# Editing a minibinder against a mycobacterial EFTu-like domain

The target was the translation elongation factor EFTu-like domain-containing protein from Mycobacteriaceae.

Target sequence, possibly a single domain of the protein: MFSMPIDDVFYIKGRGVVATGTIAEGSLRVGDQVWIGDRATVVDGIESFRKRRDEASVGDTIGVLFRSLTKAEVDPGAVLTGERGEDRGATFRL

Starting binder sequence: SRAEADALTKAREDMLELAKKGEYKAAVRRHSEVVEKYGISPKMAGLIFAIMMIYIMEEIAEQ

Backbone model:
């Protein structure tokens, strides 16, 4: 299970809405279906300090891009949730 | 907050116009003013700035 509390939100004309936060649980990949409250959407991008990324995991501080949402559809203080668990390596690595 | 989200959105538009003029110090100041007003943490402020600047520079390069 993925969760990220949304700290800040802003809109980039022509690109979409960016929601920033630090991942509390699980992992996220571009293309994942996620929820903001009960509103379903799809991750269109993941941004970090240095580069755009395909993925992120617990503890990462990132921005998530939503091309199809408006600023009004993303509430600061909401929690972004998803179904992707932590990107654990195989537990058979003993 | 909603007010913070609106302020960040407006600041990003201001920063774009300043960057188009080559006024990068003013763009940094505009971002800093919002950070100070809303008490945005240094780590989050840095991330937000980096994200905004990536897209600002892409828009300028497209001109």
């Amino acid at each position: 299970m993925f969760s990220m509390p949304i700290d800040d939100v802003f809109y980039i004309k022509g690109r979409g809405v960016v929601a920033t936060g630090t991942i509390a649980e699980g992992s996220l990949r571009v293309g994942d279906q996620v929820w903001i409250g009960d509103r379903a959407t799809v991750v269109d991008g993941i941004e970090s300090f240095r580069k755009r990324r395909d993925e992120a995991s617990v503890g990462d501080t990132i921005g998530v891009l939503f091309r199809s949402l408006t600023k009004a559809e993303v509430d600061p203080g909401a929690v972004l949730t998803g179904e992707r668990g932590e990107d654990r390596g195989a537990t058979f690595r003993l | 907050s909603r007010a913070e989200a609106d302020a960040l959105t407006k600041a990003r538009e201001d920063m774009l116009e300043l960057a188009k003029k080559g006024e990068y110090k003013a763009a940094v100041r505009r971002h800093s003013e919002v950070v100070e007003k809303y008490g945005i943490s240094p780590k989050m402020a840095g991330l937000i700035f980096a994200i905004m600047m990536i897209y600002i520079m892409e828009e300028i390069a497209e001109q």

All structures and effects described here were computed, and none was measured in an experiment.

## Arg12Pro

Arg12Pro, in the binder's first helix, was predicted to destabilize the complex. Arginine had rested against target Ile12, whereas proline found no steady partner. Binder Ala5 also lost its contact with target Val9, and binder Tyr55 its hydrogen bond to target Glu47, although binder Leu8 gained contact with target Phe10. Proline cannot donate a backbone hydrogen bond, so it may have distorted the helix. The starting design remained the incumbent, the best design so far.

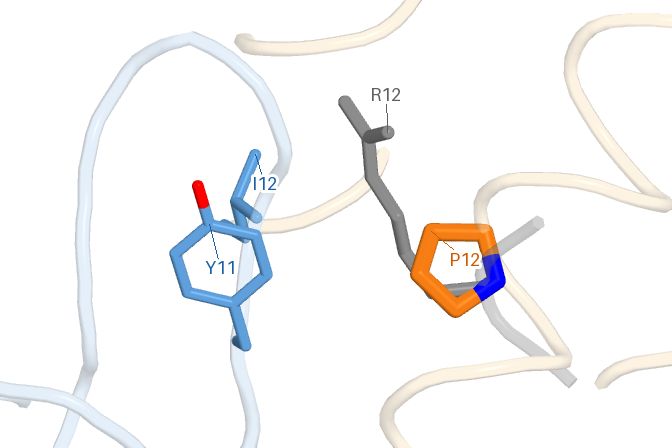
Arg12Pro, with the old side chain in gray, the new one in orange, and target Tyr11 and Ile12 in blue. Each close-up shows one of several predicted models, with close polar atoms joined by dashes; the text goes by what most predictions agree on, which may be fewer bonds.

## Ile48Val

In the binder's third helix, Ile48Val was predicted to destabilize the complex greatly and was discarded. Isoleucine had lain against Asp8 and Phe10 on a target strand. Valine, one carbon smaller, reached only Phe10, which suggested that it left part of this surface uncovered.

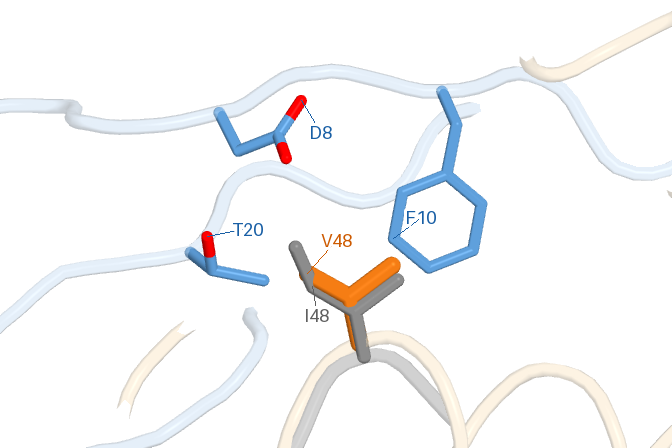
Ile48Val beside target Asp8, Phe10 and Thr20.

## Lys43Glu

A large destabilization was predicted for Lys43Glu, also in the third helix. Lysine had leaned on target Thr61 and hydrogen-bonded to it. Glutamate is shorter and cannot donate that bond, and its negative charge may have been unwelcome on a face bearing several acidic residues. The variant could not be placed reliably on the target, so this explanation stayed tentative. Lysine was retained.

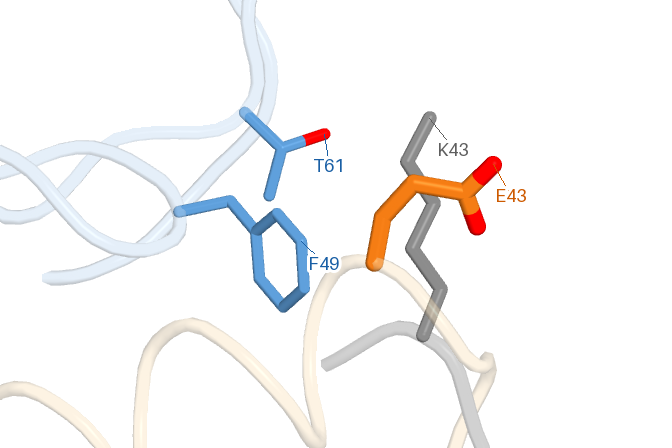
Lys43Glu near target Phe49 and Thr61.

## Ile48Met

Ile48Met left the predicted stability about the same and did not displace the incumbent. Like isoleucine, methionine contacted target Asp8 and Phe10. Set beside the valine result, this suggested that binder position 48 needed enough hydrophobic reach but did not require a branched side chain.

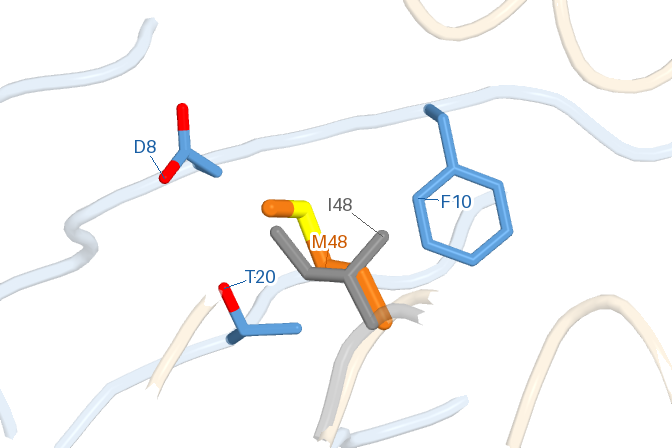
Ile48Met with target Asp8, Phe10 and Thr20.

## Arg2Pro

Arg2Pro, at the start of the binder's first helix, was predicted neither to stabilize nor to destabilize the complex appreciably. It removed a salt bridge to target Asp75 and a hydrogen bond to the backbone of target Lys71, with no lasting contact in exchange. Such polar interactions compete with water and may have contributed little, and proline is usually tolerated in a helix's first turn. The incumbent kept its arginine.

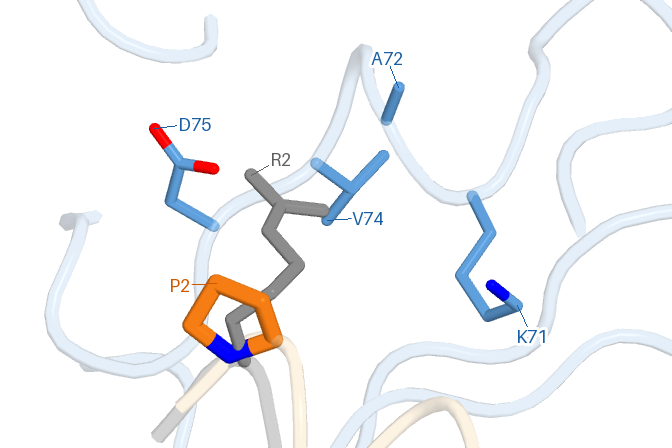
Arg2Pro near target Lys71, Ala72, Val74 and Asp75.

## Arg12Ala

With Arg12Ala, the predicted stability was again essentially unchanged, and the edit was not adopted. Alanine gave up the contact with target Ile12 and only grazed target Tyr11, while binder Leu8 picked up target Phe10. Since the arginine side chain appeared dispensable, the earlier penalty for proline probably arose from its effect on the backbone.

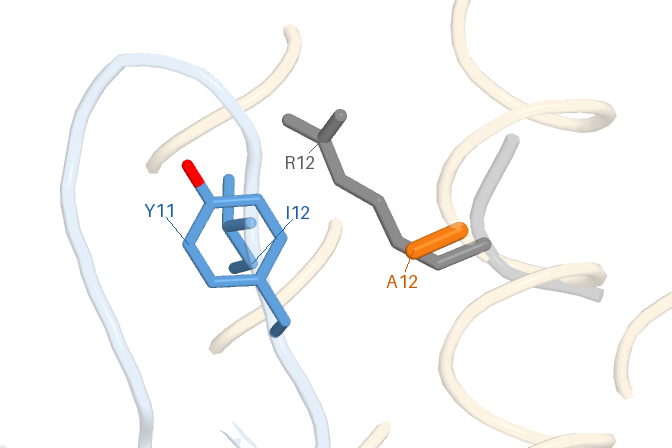
Arg12Ala beside target Tyr11 and Ile12.

## Leu8Tyr + Glu13Trp

Together, the first-helix edits Leu8Tyr + Glu13Trp were predicted to destabilize the complex severely. In the incumbent, Leu8 sat against target Asp8, and Glu13 brushed target Lys13. The variant had no dependable binding geometry. The larger aromatic side chains may have crowded the interface, but neither edit could be blamed separately, and both were dropped.

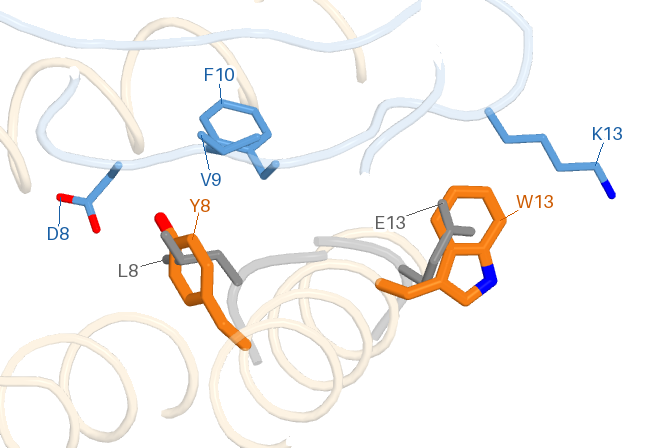
Leu8Tyr + Glu13Trp laid onto the earlier design's pose, with target Asp8, Val9, Phe10 and Lys13.

## Leu8Pro

Leu8Pro was rejected after a strong predicted destabilization. It removed the leucine that had met target Asp8, and the binder's placement became uncertain. As at binder position 12, a proline within the first helix plausibly disturbed the backbone, although the loss of leucine's fit could also have mattered.

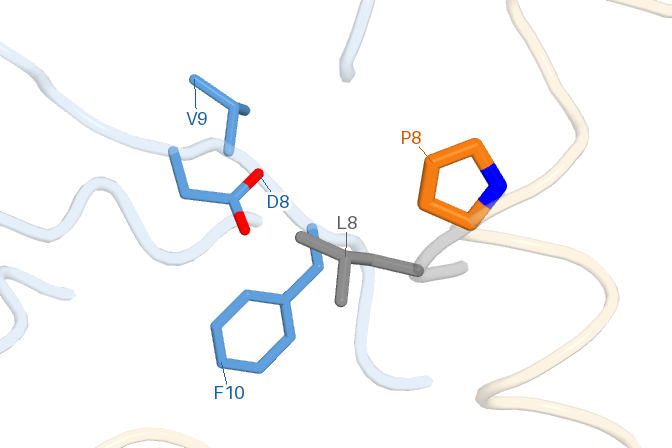
Leu8Pro near target Asp8, Val9 and Phe10.

## Ile51Leu

The third-helix edit Ile51Leu was predicted to destabilize the complex greatly. Isoleucine had nestled against Phe10, Val18 and Glu47 on the target's strands, and leucine held on to Phe10 and Glu47 but lost Val18. These side chains share the same size and differ in where they branch, so shape seemed important here. The incumbent stood.

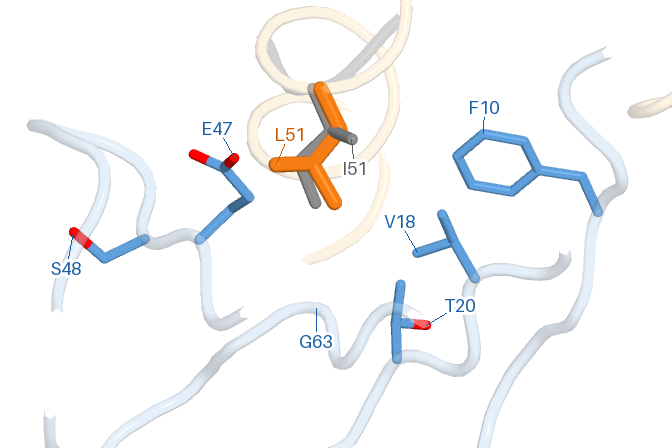
Ile51Leu among target Phe10, Val18, Thr20, Glu47, Ser48 and Gly63.

## Ile51Thr

Ile51Thr also brought a large predicted loss of stability and was set aside. Threonine still contacted target Phe10, Val18 and Glu47, although binder Thr9 lost touch with target Lys71. The local contacts therefore did not explain the result. Threonine branches as isoleucine does but is smaller and polar, so it may have filled the site loosely and buried a hydroxyl without a partner.

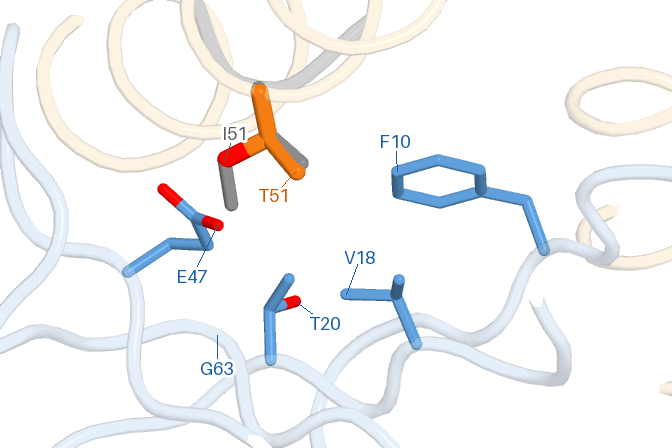
Ile51Thr with target Phe10, Val18, Thr20, Glu47 and Gly63.

## Ile51Asn

The complex was predicted to be far less stable with Ile51Asn, and isoleucine stayed. No trustworthy arrangement emerged from which to read new contacts. A polar amide would be costly to remove from water beside target Phe10 and Val18, in keeping with the threonine result.

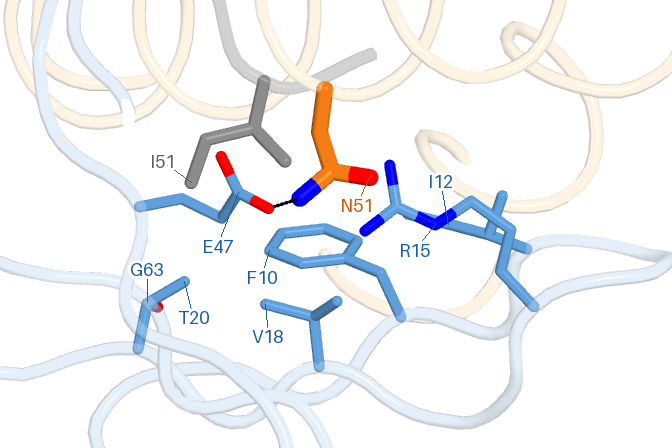
Ile51Asn amid target residues including Phe10, Ile12, Val18 and Glu47.

## Arg2Met + Glu59Ile

Arg2Met + Glu59Ile was predicted to destabilize the complex sharply and was not carried forward. Binder Arg2 had bonded to target Asp75 and the backbone of target Lys71, while Glu59, in the binder's third helix, lay just within reach of target Lys13 and Arg15. The variant's position on the target was unresolved. Because Arg2Pro had been tolerated, suspicion fell on removing a negative charge near those basic residues, but the paired edits could not establish this.

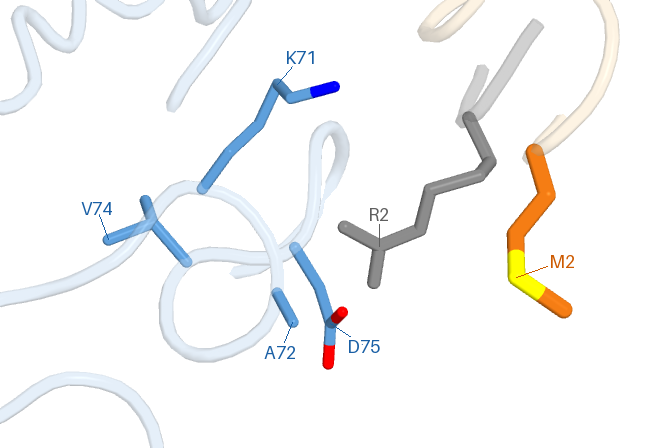
Arg2Met, with the variant laid onto the earlier design's pose, near target Lys71, Ala72, Val74 and Asp75.

## Ile51Met

For Ile51Met, the prediction was a large destabilization, leaving the incumbent in place. Isoleucine's seat against target Phe10, Val18 and Glu47 gave way to a model too uncertain to interpret. Methionine had been acceptable at binder position 48, but position 51 apparently required isoleucine's compact, branched shape as well as its hydrophobicity.

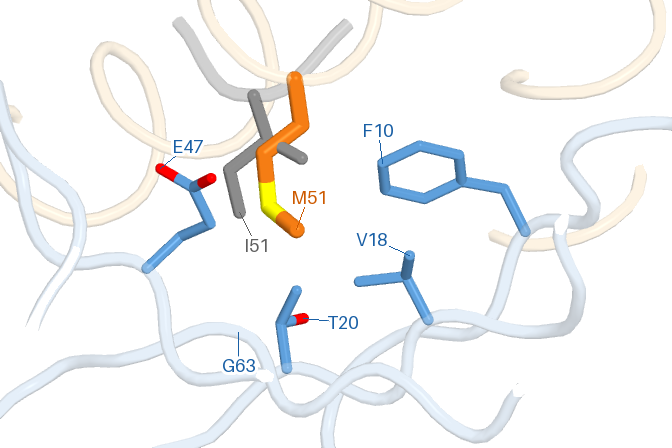
Ile51Met beside target Phe10, Val18, Thr20, Glu47 and Gly63.

## Arg12Tyr + Met52Gln

Arg12Tyr + Met52Gln was predicted to stabilize the complex, and this variant became the incumbent. The partners did not change: Tyr12 in the binder's first helix lay against target Ile12, and Gln52 in its third helix against target Phe10. The contacts thus offered no clear explanation. An aromatic ring may have given target Ile12 a broader, firmer surface, or glutamine may have suited a partly exposed site, but neither edit was tested alone.

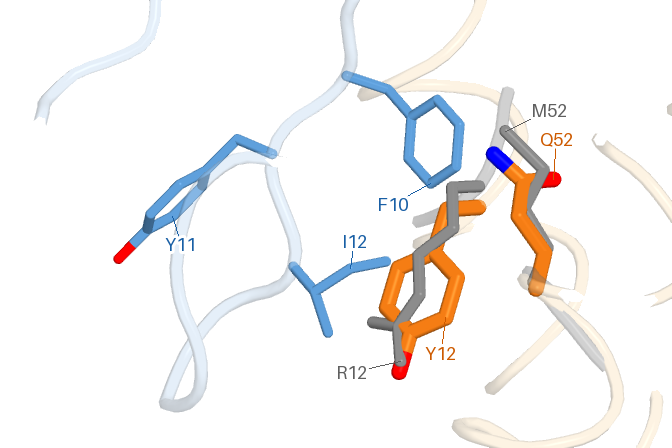
Arg12Tyr + Met52Gln with target Phe10, Tyr11 and Ile12.

## Asp6Glu

Made in the new incumbent's first helix, Asp6Glu had little effect on predicted stability and was not kept. Aspartate had formed a salt bridge with target Lys71, which the longer glutamate only skimmed. Elsewhere, binder Ala50 gained contact with target Phe49. Either the changes offset each other or this salt bridge was worth little.

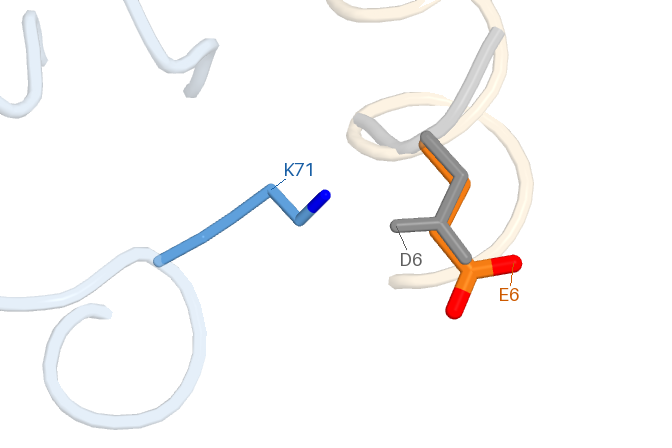
Asp6Glu beside target Lys71.

## Thr9Val + Glu59Gln

A steep fall in predicted stability followed Thr9Val + Glu59Gln, so neither edit was retained. Thr9, in the binder's first helix, had rested on target Tyr11 and hydrogen-bonded to its backbone, while binder Glu59 made glancing contact with target Arg15. The variant could not be positioned with confidence. Valine mimics threonine's shape without its hydroxyl, and glutamine mimics glutamate's without its charge, so either loss could have been responsible.

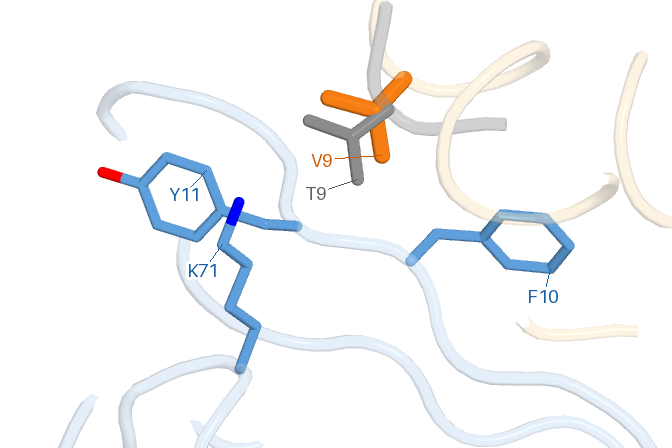
Thr9Val near target Phe10, Tyr11 and Lys71.

## Leu47Phe + Ile51Lys

The third-helix pair Leu47Phe + Ile51Lys was predicted to destabilize the complex greatly and was discarded. Phenylalanine preserved leucine's contacts with target Thr20, Ser48, Phe49, Thr61 and Ile62 and added Gly63, while binder Ala50 gained target Phe49. The new lysine formed a salt bridge with target Glu47 and a hydrogen bond to the backbone of target Ser48, but no longer met target Phe10 and Val18.

The added polar bonds may have been poor compensation for lost hydrophobic packing. That reading fitted the other edits at binder position 51, although crowding by phenylalanine could not be excluded.

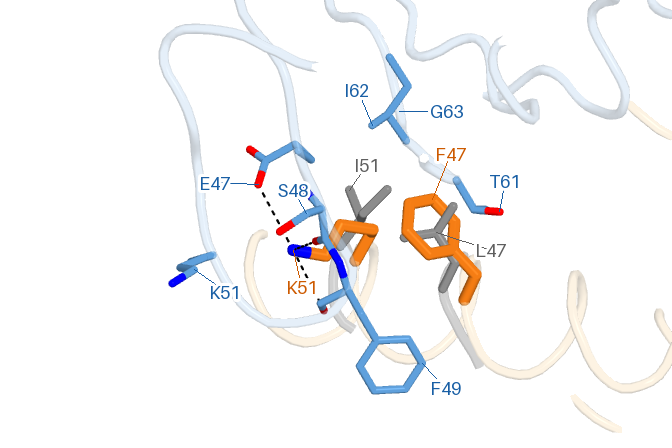
Leu47Phe + Ile51Lys among target residues including Glu47, Ser48, Phe49, Thr61 and Gly63.

## Glu4Lys

Glu4Lys, in the binder's first helix, was predicted to stabilize the complex and joined the incumbent. Glutamate had placed a negative charge close to target Asp8, whereas lysine formed a salt bridge with that residue. The benefit probably came from replacing a repulsion with an attraction.

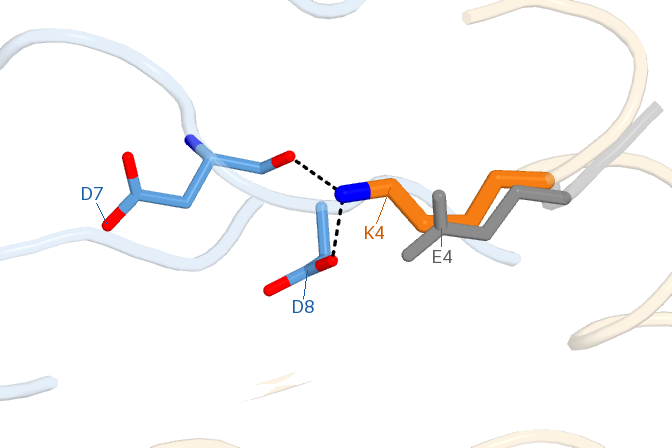
Glu4Lys beside target Asp7 and Asp8.

## Ile54Arg

Ile54Arg, in the binder's third helix, was predicted to stabilize the complex greatly and was adopted. Isoleucine had scarcely reached target Arg52. Arginine formed a salt bridge with target Glu47, hydrogen-bonded to the backbones of target Ser48 and Phe49, and lay against target Lys51. Its length and its charged, hydrogen-donating tip seemed well matched to this junction of strand and loop. Binder Ile51 lost contact with target Val18, which suggested that this particular contact was not essential.

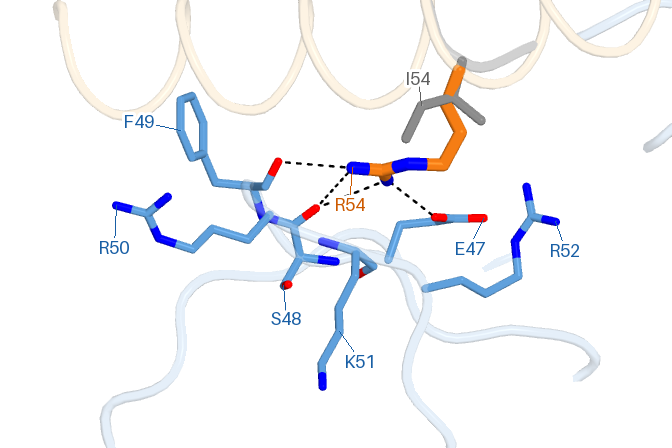
Ile54Arg with target Glu47, Ser48, Phe49, Arg50, Lys51 and Arg52.

## Glu4Lys + Arg12Tyr + Met52Gln + Ile54Arg

The best design overall carried Glu4Lys + Arg12Tyr + Met52Gln + Ile54Arg. Its complex was modelled with confidence and was predicted to be far more stable than that of the starting design.

Final binder sequence: SRAKADALTKAYEDMLELAKKGEYKAAVRRHSEVVEKYGISPKMAGLIFAIQMRYIMEEIAEQ

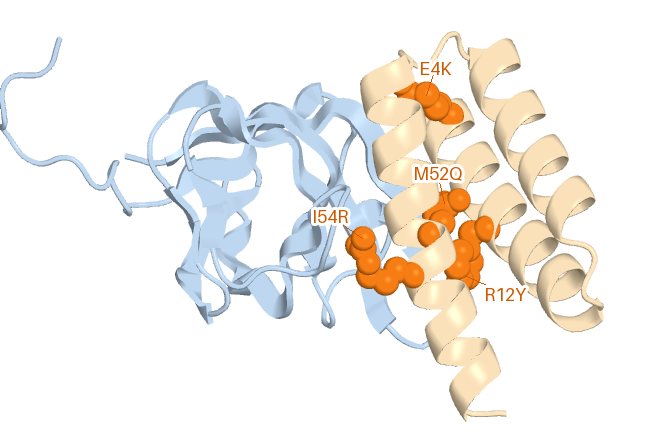
The whole final complex, with the target in pale blue, the binder in pale orange, and side chains that differ from the start as orange spheres.

## What the predictions favored for this target

The predictions favored a closely fitted hydrophobic center, with the binder's third helix laid against the target's strands. Binder position 51, beside target Phe10, preferred isoleucine to every alternative tried. Position 48 accepted isoleucine or methionine, which reached target Asp8 as well as Phe10. Binder Leu47 covered the patch around target Thr20 and Thr61, though it was never edited alone.

Around that center, complementary polar side chains were favored: arginine at binder position 54 for target Glu47 and the adjoining backbone, lysine at 4 for target Asp8, and lysine at 43 for target Thr61. Binder Tyr12 and Gln52 were supported as a pair. Binder Thr9 and Glu59 seemed worth preserving, on the evidence of paired edits only. Binder Tyr55, Glu58 and Glu62 engaged target Arg15 but went untested, while the salt bridges from binder positions 2 and 6 appeared dispensable.

The predictions argued against proline inside the first helix, a shorter side chain at binder position 48, any of the tested changes in shape or polarity at 51, and negative charge at 4 or 43. Bulky aromatics placed together at 8 and 13 were also disfavored. The largest predicted gain came from leaving the hydrophobic center in place and giving a scarcely engaged neighboring position the reach and chemistry to bond with the target.